# Designing a Minibinder for the Copper Chaperone PCu(A)C

How does a small protein hold a surface that is greasy in one place and strongly charged in another? The target here is the copper chaperone PCu(A)C from Rhodobacterales, one of a family of proteins that help deliver copper to respiratory enzymes. The binder is a 93-residue minibinder. All structures and outcomes below come from computation, with a model judging the strength of each interface; nothing has been measured.

Target sequence: MKEKILTGALAALLTFGGLSTPVAADSQEILVDDVWARATIGVSRPAAVYFTLRNTGGDAVKLIGFETTIAKRAEAHRLKIDANGISTMEPAGEILLRPGNDLVFEPGGLHIMLMGLQEPLVEGDSIQLDLLFDDGGRMPVNVRVRGIAARGPRN

Starting binder sequence: LRLEADTQVEADVEPGTIDVQVIPVQDGDELRLAIDTYVESPDGDDLFNNLIDLTFDEDDIEPGDVYTVTIPVRFEDGRLSFTYTVRVEPAPQ

This is the structural model for those sequences.
């Protein structure tokens, strides 16, 4: 008969514990939803990560950086299309999140570029990315890796 | 049916690397074509990354149909223009 499904030890999710003490209140009022990336073929190209941020607090904060062990660098980039249909892509730099606003990272717009991948992104896996804010806050997020032709967080 | 795509590049500067991945996908009753374009400068800097996602209902297309998408891109040192030509072909038996 055919081989059985692998009974691999499920990689234990190391919860660093909810014991971390946040140091800044404003970044604690940021919610993140729909964190996803497309699978890659190999490691030769950067990967893109998408999500939606929502500032539920009363003060603005800045998203100033990103860290992950899966890539050598992580940076925010923005694709713009002008009135003549011409596309440009540029570093987004630090991004202001105003109170009550959503900030959408999606194909054709803002994205987090993961450069120098250490391993391919495989559909069905998760990778960890830390979002860094100007108030000293650090927000770990789990990136769900979708199929190589995915166009959103759920397809 | 199946989709095929060709890519043409016009440039007024010499890019370093251009990599285009064309990924045909059957998505229920739809044919999709995901076209992922990556451009790197001669110095290895990432200049452009973009996904084009085209969706065709099999009932609305026929073999021989051709669709063209043009994406003009501007850099500080010049410009590129990508033209993707998508053709509808009969499936191999």
């Amino acid at each position: 008969m055919k081989e059985k499904i692998l009974t691999g030890a499920l990689a234990a999710l190391l919860t660093f514990g909810g014991l971390s003490t946040p140091v800044a209140a404003d970044s604690q009022e940021i919610l993140v939803d729909d964190v996803w990336a497309r699978a890659t073929i190999g490691v030769s190209r950067p990967a893109a990560v998408y999500f939606t941020l929502r500032n539920t607090g009363g003060d603005a904060v800045k998203l100033i950086g990103f860290e992950t062990t899966i890539a050598k660098r992580a940076e925010a980039h923005r694709l713009k299309i002008d009135a003549n249909g011409i596309s440009t892509m540029e570093p987004a730099g630090e991004i202001l999140l105003r109170p009550g606003n959503d900030l959408v990272f999606e194909p054709g717009g803002l994205h987090i570029m993961l450069m120098g991948l250490q391993e391919p992104l495989v559909e069905g896996d998760s990778i960890q990315l830390d979002l860094l804010f100007d108030d000293g806050g650090r927000m770990p997020v789990n990136v769900r890796v979708r199929g190589i032709a995915a166009r959103g967080p759920r397809n | 049916l199946r989709l095929e795509a060709d890519t043409q590049v016009e440039a007024d500067v010499e890019p370093g690397t251009i990599d285009v991945q064309v990924i045909p996908v059957q998505d229920g009753d739809e044919l999709r074509l995901a076209i992922d374009t990556y451009v790197e400068s001669p110095d290895g800097d990432d200049l452009f990354n973009n996904l084009i996602d085209l969706t065709f209902d099999e009932d609305d297309i026929e073999p021989g149909d051709v669709y063209t998408v043009t994406i003009p891109v501007r850099f500080e040192d010049g410009r590129l223009s990508f033209t993707y030509t998508v053709r509808v072909e009969p499936a191999p038996q």

The target site offers Leu79, Ile86, Met89 and Met113 as nonpolar surface, while Arg38, Arg45 and Arg151 carry positive charge and Asp82 a negative one. A binder must bury the first group without leaving the second unanswered. In the starting design, binder strands 2 to 5 cover this site, and strand 5 pairs backbone to backbone with target Ser87. Each round mutates the best design so far.

## Round 1

The mutations are Leu47 to Val and Asn49 to His, both on binder strand 4. Leu47 only grazes target Met89, while Asn49 packs against Met89 and Met113. Computed Leu47 to Val with Asn49 to His, against the starting design: positive for binding. The double mutant becomes the best design so far. Val47 now packs on Met89, and His49 keeps both methionine contacts. The better-packed Val47 may contribute, but the two mutations are not separated.

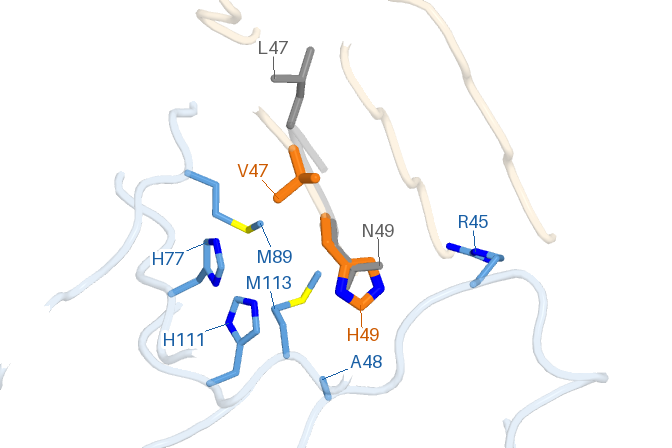
Asn49 to His and Leu47 to Val near target Met89 and Met113, with the old side chains gray, the new ones orange and the target's residues blue. Each close-up shows one of several predicted models, with close polar atoms joined by dashes; the discussion ignores those that don't recur across predictions.

## Round 2

Tyr38 to Arg, on strand 3, is combined with Leu51 to Asp, on strand 4. Tyr38 packs on target Pro46, and Leu51 on target Arg38. The double mutant shows much poorer predicted binding and is dropped. Asp51 does gain a salt bridge with target Arg38, but the binder's Asp19 and Asp36 lose contacts with target Arg45 and Arg38. Arg38 of the binder also adds positive charge to an arginine-rich area, a likely handicap.

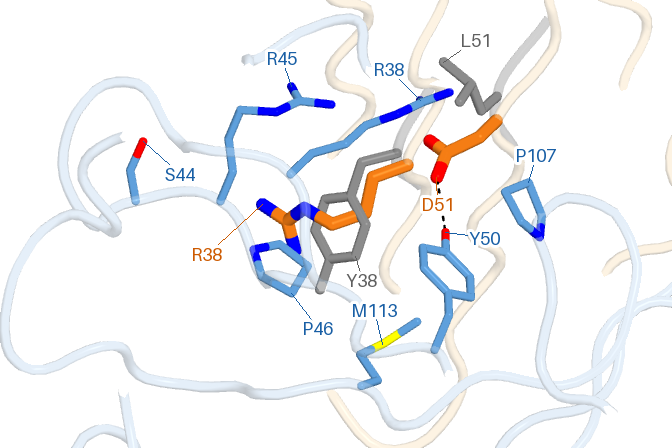
Leu51 to Asp and Tyr38 to Arg, with target Arg38, Arg45 and Pro46.

## Round 3

Here Arg32 becomes Lys on strand 3 and Thr55 becomes Ser on strand 4. Arg32 hydrogen-bonds to the backbone of target Ala149 and packs on target Arg151 despite their like charges; Thr55 lightly touches Arg151. The binder bearing both mutations is predicted to underperform the best design so far, which stands. Lys32 keeps the unfavorable charge proximity but loses the hydrogen bond and the packing, and Ser55 makes no steady contact. Losing that hydrogen bond probably hurts.

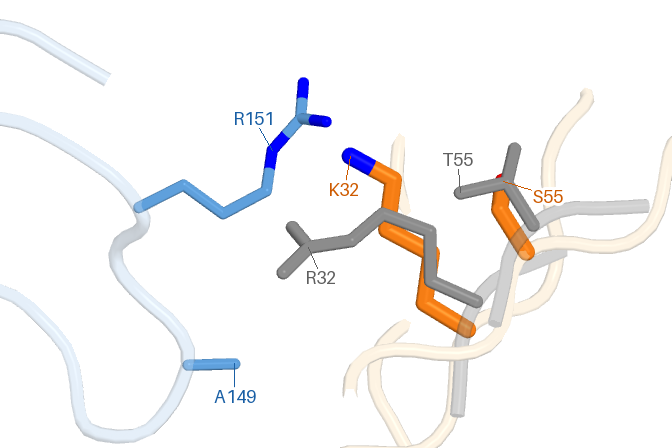
Arg32 to Lys and Thr55 to Ser, with target Ala149 and Arg151.

## Round 4

Phe48 to Met, on strand 4, is paired with Arg74 to Glu, on strand 5. Phe48 packs on target Leu79, Ser87 and Met89. Arg74 forms a salt bridge with target Asp82, packs on Ile86 and shares backbone hydrogen bonding with Ser87. For this variant, the predicted binding affinity declines sharply, and it is not kept. The model no longer places the interface with confidence. Glu74 would bring negative charge toward Asp82, a plausible part of the problem.

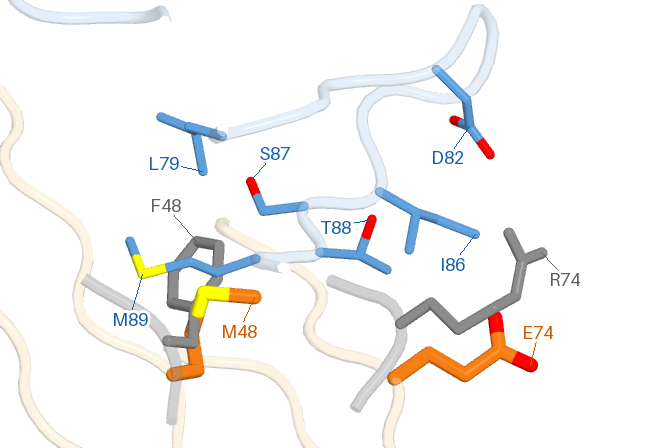
Phe48 to Met and Arg74 to Glu, with target Leu79, Asp82, Ser87 and Met89.

## Round 5

Arg32 to Asp reverses the charge at the position facing target Ala149 and Arg151, while Phe48 to Ile replaces the aromatic ring over Leu79, Ser87 and Met89. Computed Arg32 to Asp with Phe48 to Ile, against the best design so far: strongly negative for binding. The earlier design remains in place. No trustworthy interface is predicted, so there are no new contacts to interpret. Asp32 might have been expected to suit Arg151, yet the pair fails, and the separate contributions are unknown.

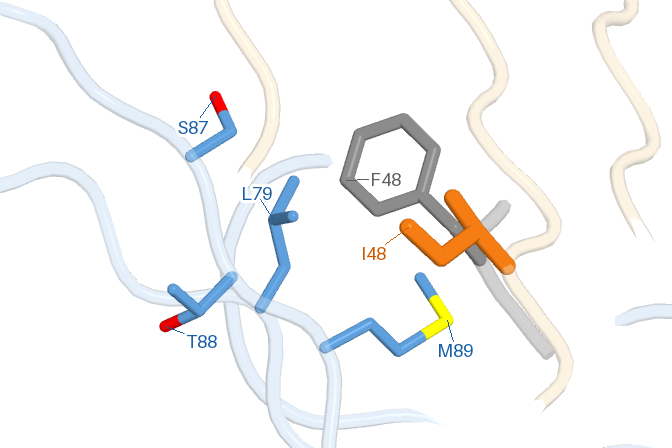
Phe48 to Ile, with target Leu79, Ser87, Thr88 and Met89.

## Round 6

Ala34 to Leu, on strand 3, joins Thr55 to Glu, on strand 4. Ala34 packs on target Ala149, and Thr55 makes only slight contact with target Arg151. The double mutant shows better predicted binding and becomes the best design so far. Leu34 retains the Ala149 contact, and Glu55 forms a salt bridge with Arg151, although the binder's Glu30 gives up its own. Opposite charges offer a likely reason for the gain, with Leu34's share unresolved.

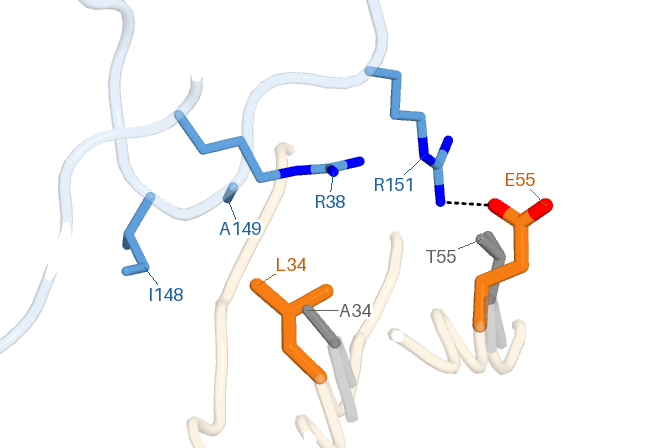
Ala34 to Leu and Thr55 to Glu, with target Ala149 and Arg151.

## Round 7

Three mutations come together: Val25 to Leu on strand 2, Asn50 to Val on strand 4 and Val73 to His on strand 5. Val25 packs on target Ala149, Asn50 grazes Leu79, and Val73 packs on Ser87. The binder bearing all three is predicted to fall far below the best design so far, which is retained. Leu25 keeps its contact, and His73 gains hydrogen bonds to Ser87. Phe48, however, loses its packing on Leu79, Ser87 and Met89, which probably outweighs the new polar contacts.

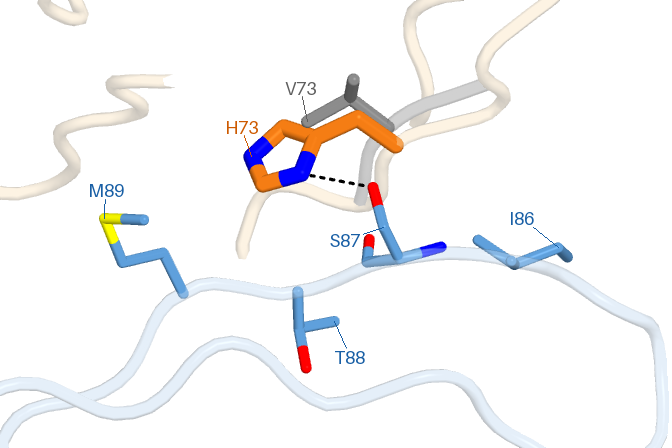
Val73 to His, with target Ile86, Ser87, Thr88 and Met89.

## Round 8

Val20 to Asp on strand 2 is tested with Val73 to Leu and Arg74 to Leu on strand 5. Val20 barely reaches target Arg45, Val73 packs on Ser87, and Arg74 pairs with Asp82 by charge and with Ser87 through its backbone. For the triple mutant, the predicted binding affinity falls steeply, and the mutations are discarded. The model offers no reliable interface. Leu74 cannot replace arginine's charge opposite Asp82, one possible cause among three changes.

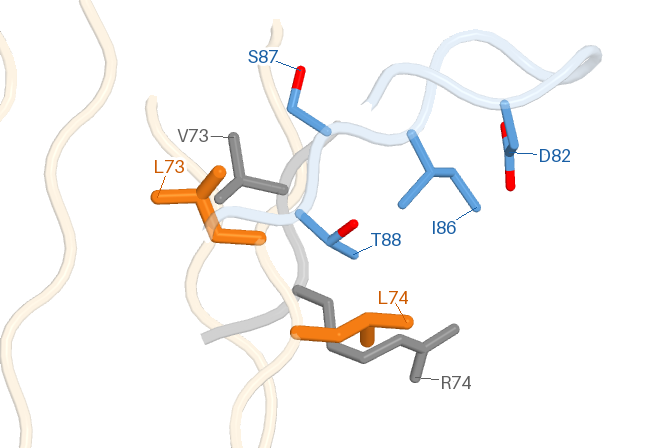
Arg74 to Leu and Val73 to Leu, with target Asp82, Ile86, Ser87 and Thr88.

## Round 9

Val73 to Asp now accompanies Arg74 to Leu. The residues being replaced are those of the previous round: Val73 packs on target Ser87, and Arg74 engages Asp82 and Ser87. Computed Val73 to Asp with Arg74 to Leu, against the best design so far: strongly negative for binding. Neither mutation is carried forward, and again the interface is not placed reliably. The pair removes a positive charge and adds a negative one near Asp82, which probably works against binding.

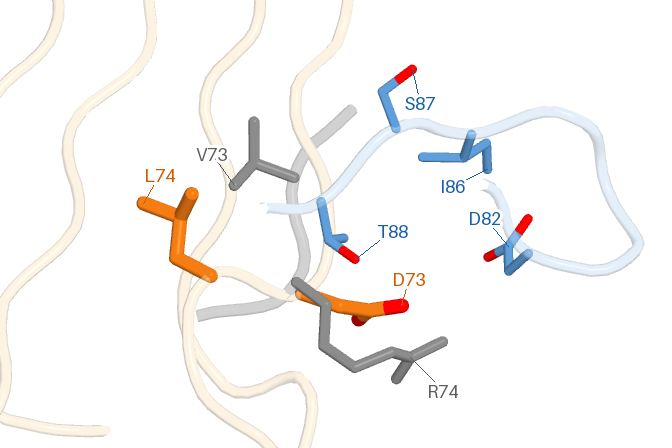
Arg74 to Leu and Val73 to Asp, with target Asp82, Ile86, Ser87 and Thr88.

## Round 10

His49 to Trp is combined with Arg74 to His. His49 packs on target Pro46, Met89 and Met113; Arg74 holds Asp82 and Ser87. The double mutant shows essentially unchanged predicted binding, so the best design so far stays. Trp49 adds contacts with target Ala47 and Ala48, and His74 hydrogen-bonds to Asp82 while keeping its backbone link to Ser87. Against this, Gln21 and Asp36 lose contacts with Arg45. The gains and losses may roughly cancel.

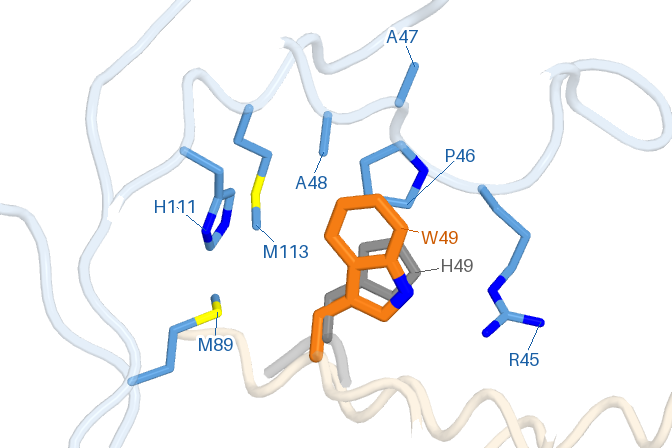
His49 to Trp, with target Pro46, Ala47, Ala48, Met89 and Met113.

## Round 11

Pro72 to Asp and Arg74 to Phe both fall on strand 5. Pro72 packs on target Ile86 and pairs through its backbone with Ser87; Arg74 makes its salt bridge with Asp82. The binder bearing both is predicted to do far worse than the best design so far and is set aside. Asp72 keeps both of its predecessor's contacts, whereas Phe74 only brushes Ile86, Ser87 and Thr88. Losing the charge pair with Asp82 is a reasonable suspect.

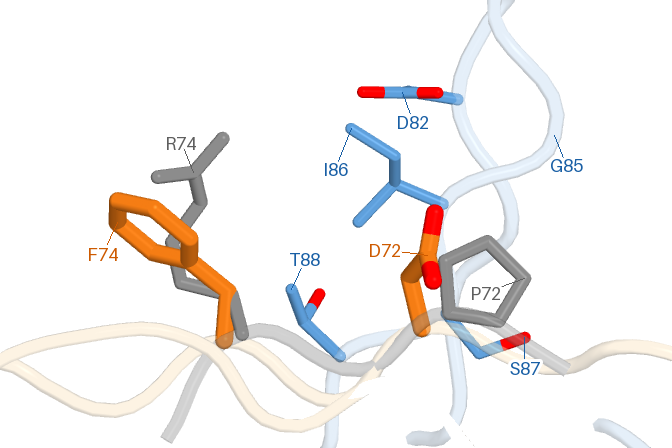
Pro72 to Asp and Arg74 to Phe, with target Asp82, Ile86, Ser87 and Thr88.

## Round 12

Phe48 to Met, Leu51 to Val and Arg74 to Tyr are made together. Phe48 covers target Leu79, Ser87 and Met89, Leu51 packs on target Arg38, and Arg74 engages Asp82 and Ser87. For the triple mutant, the predicted binding affinity drops heavily, leaving the best design so far unchanged. The interface cannot be modelled with confidence. Three contact positions change at once, so the contacts cannot say which matters most.

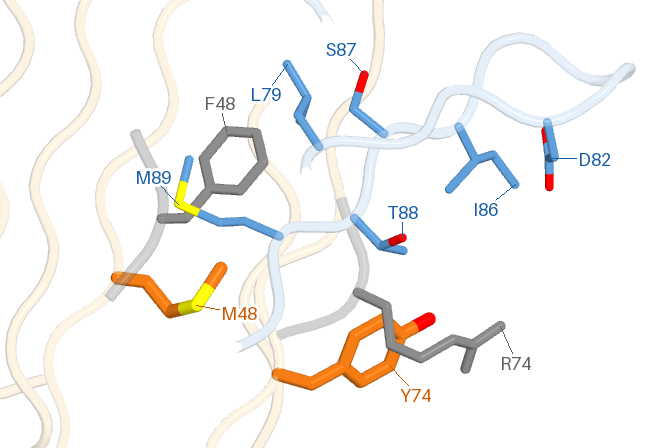
Phe48 to Met and Arg74 to Tyr, with target Leu79, Asp82, Ser87 and Met89.

## Round 13

Asp36 to Val, on strand 3, is paired with Phe48 to Met. Asp36 forms a salt bridge with target Arg45, while Phe48 packs on Leu79, Ser87 and Met89. Computed Asp36 to Val with Phe48 to Met, against the best design so far: strongly negative for binding. The variant is rejected. Val36 has no steady target contact, and Met48 just touches Met89. The loss of both charge pairing and aromatic packing plausibly explains the fall, though not how it divides.

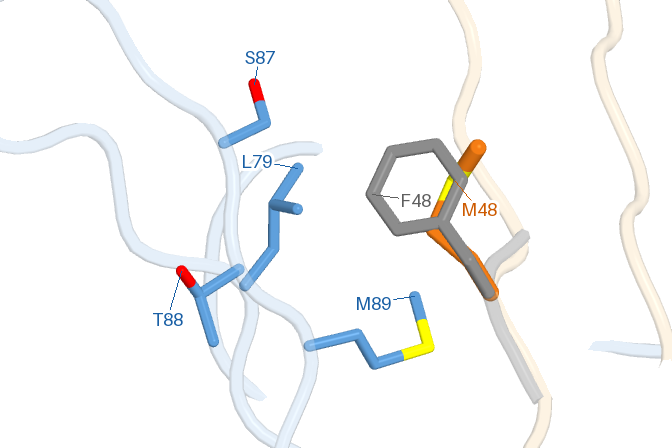
Phe48 to Met, with target Leu79, Ser87, Thr88 and Met89.

## Round 14

Asp19 to Arg on strand 2 and Asp36 to Met on strand 3 replace two acids that each form a salt bridge with target Arg45. The double mutant shows far poorer predicted binding, and both aspartates are retained. Arg19 still packs on Arg45, and Met36 shifts to target Ile148, but neither salt bridge survives. Leaving Arg45 without these negative partners, and adding another positive charge beside it, is probably costly.

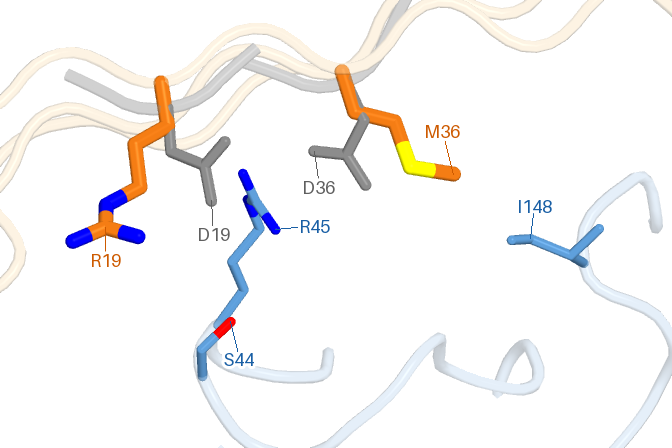
Asp36 to Met and Asp19 to Arg, with target Ser44, Arg45 and Ile148.

## Round 15

The mutations are Val25 to Leu, His49 to Ile and Val73 to Tyr. Val25 packs on target Ala149, His49 on Pro46, Met89 and Met113, and Val73 on Ser87. The binder bearing the trio is predicted to underperform the best design so far, and is not adopted. Leu25 and Tyr73 keep their contacts, but Ile49 loses Met89, as does nearby Val47. Reduced packing on that methionine may be the cause.

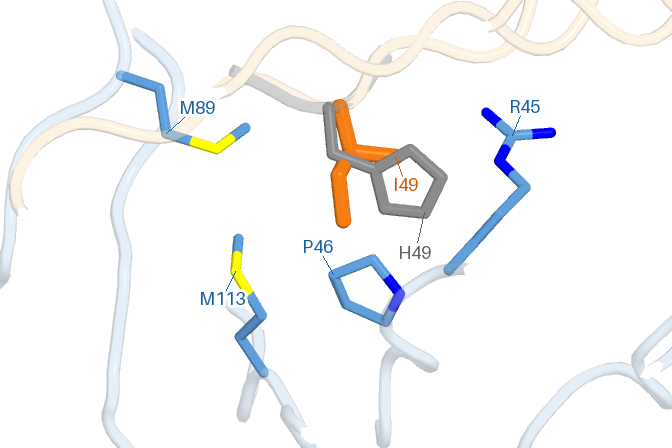
His49 to Ile, with target Arg45, Pro46, Met89 and Met113.

## Round 16

Arg32 to Glu and Leu34 to Tyr sit together on strand 3. Arg32 hydrogen-bonds to the backbone of target Ala149 and lies against Arg151; Leu34 packs on Ala149. For the double mutant, the predicted binding affinity declines severely, so the best design so far holds. No dependable interface emerges. Glu32 has the charge to attract Arg151, so simple charge matching does not explain the result.

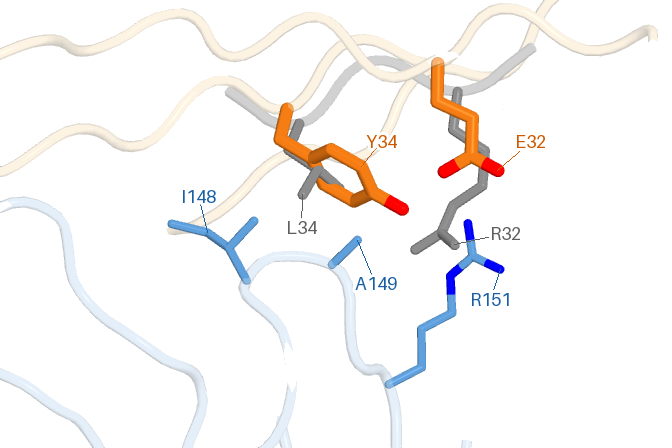
Leu34 to Tyr and Arg32 to Glu, with target Ile148, Ala149 and Arg151.

## Round 17

Asp19 to Tyr is joined by Arg74 to Phe. Asp19 bonds to target Arg45 through both a salt bridge and a backbone hydrogen bond, while Arg74 pairs with Asp82 and Ser87. Computed Asp19 to Tyr with Arg74 to Phe, against the best design so far: strongly negative for binding. Neither mutation is kept. The interface is again uncertain. Two opposite-charge pairings are removed together, a likely but unproven reason.

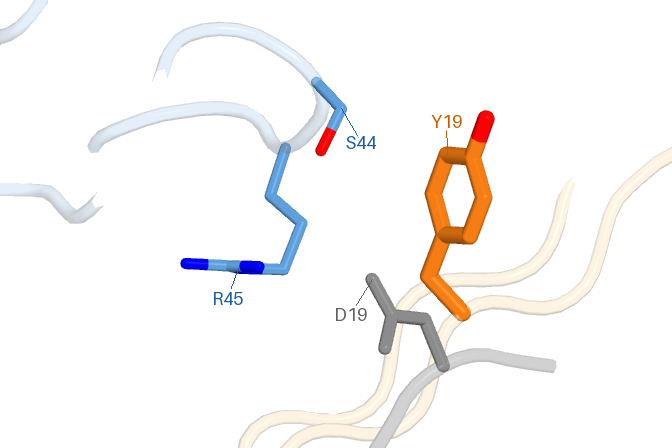
Asp19 to Tyr, with target Ser44 and Arg45.

## Round 18

Asp19 to Ser, Glu30 to Asp and Leu51 to Ile are introduced together. Asp19 holds target Arg45 by charge and backbone, Glu30 has no steady target contact, and Leu51 packs on target Arg38. The triple mutant shows better predicted binding and becomes the best design so far. Ser19 gives up the salt bridge but hydrogen-bonds to Arg45, keeping the backbone bond as well. Asp30 still makes no steady contact, and Ile51 still packs on Arg38. Several other contacts are lost, so the contacts do not clearly explain the gain.

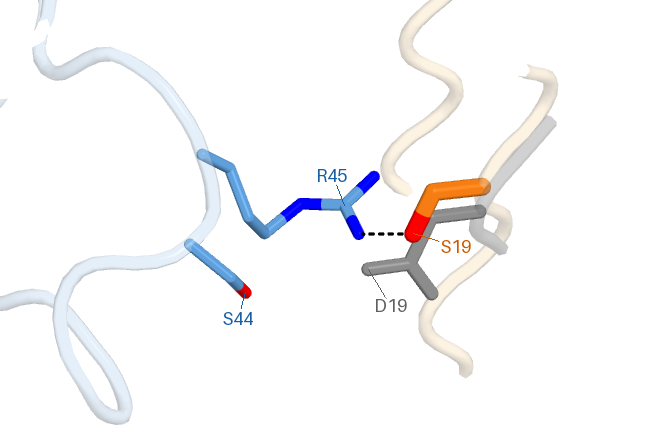
Asp19 to Ser, with target Ser44 and Arg45.

## The final design

The product of Round 18 is the best design overall, and it is predicted to bind far better than the starting design.

Final binder sequence: LRLEADTQVEADVEPGTISVQVIPVQDGDDLRLLIDTYVESPDGDDVFHNIIDLEFDEDDIEPGDVYTVTIPVRFEDGRLSFTYTVRVEPAPQ

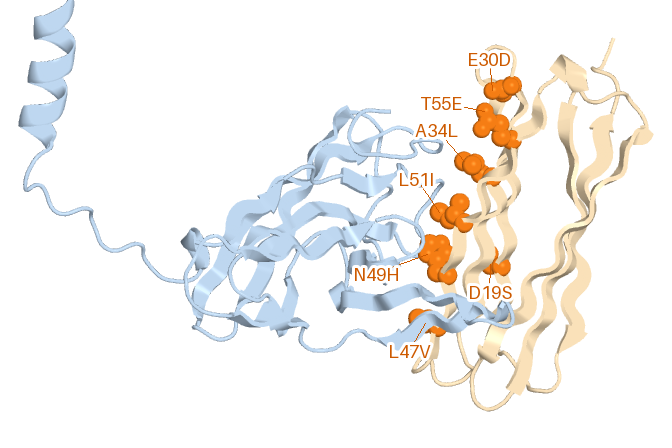
The whole final complex, with the target pale blue, the binder pale orange and the side chains that differ from the start shown as orange spheres.

## What this target wants from a binder

The predictions favor an aromatic side chain at binder position 48, where Phe packs on target Leu79 and Ser87. Every variant with Met or Ile there does far worse, though always alongside other mutations. At position 49, His suits the surface around Pro46 and Met89; Trp comes out about even in company, and Ile appears in a weaker variant.

The target's arginines call for polar or acidic partners. Asp36 answers Arg45, and Asp53 and Glu55 answer Arg151. Position 19 is more tolerant: Ser appears in the best design, while Arg and Tyr appear in much weaker ones. Charge is not the whole story, since Arg32, which bonds to the backbone of Ala149, is predicted to serve better than Lys, Asp or Glu in the combinations tried.

On strand 5, the safest course is to keep small, nonpolar Val73 against Ser87 and Arg74 near Asp82. His is the only replacement at 74 that holds level; Glu, Leu, Phe and Tyr all accompany large predicted losses. Leu34 and Ile51 fit the present design, whereas Tyr34, Asp51 and Val51 occur in poor combinations. Because every round changes more than one residue, these are preferences to test singly, not settled rules.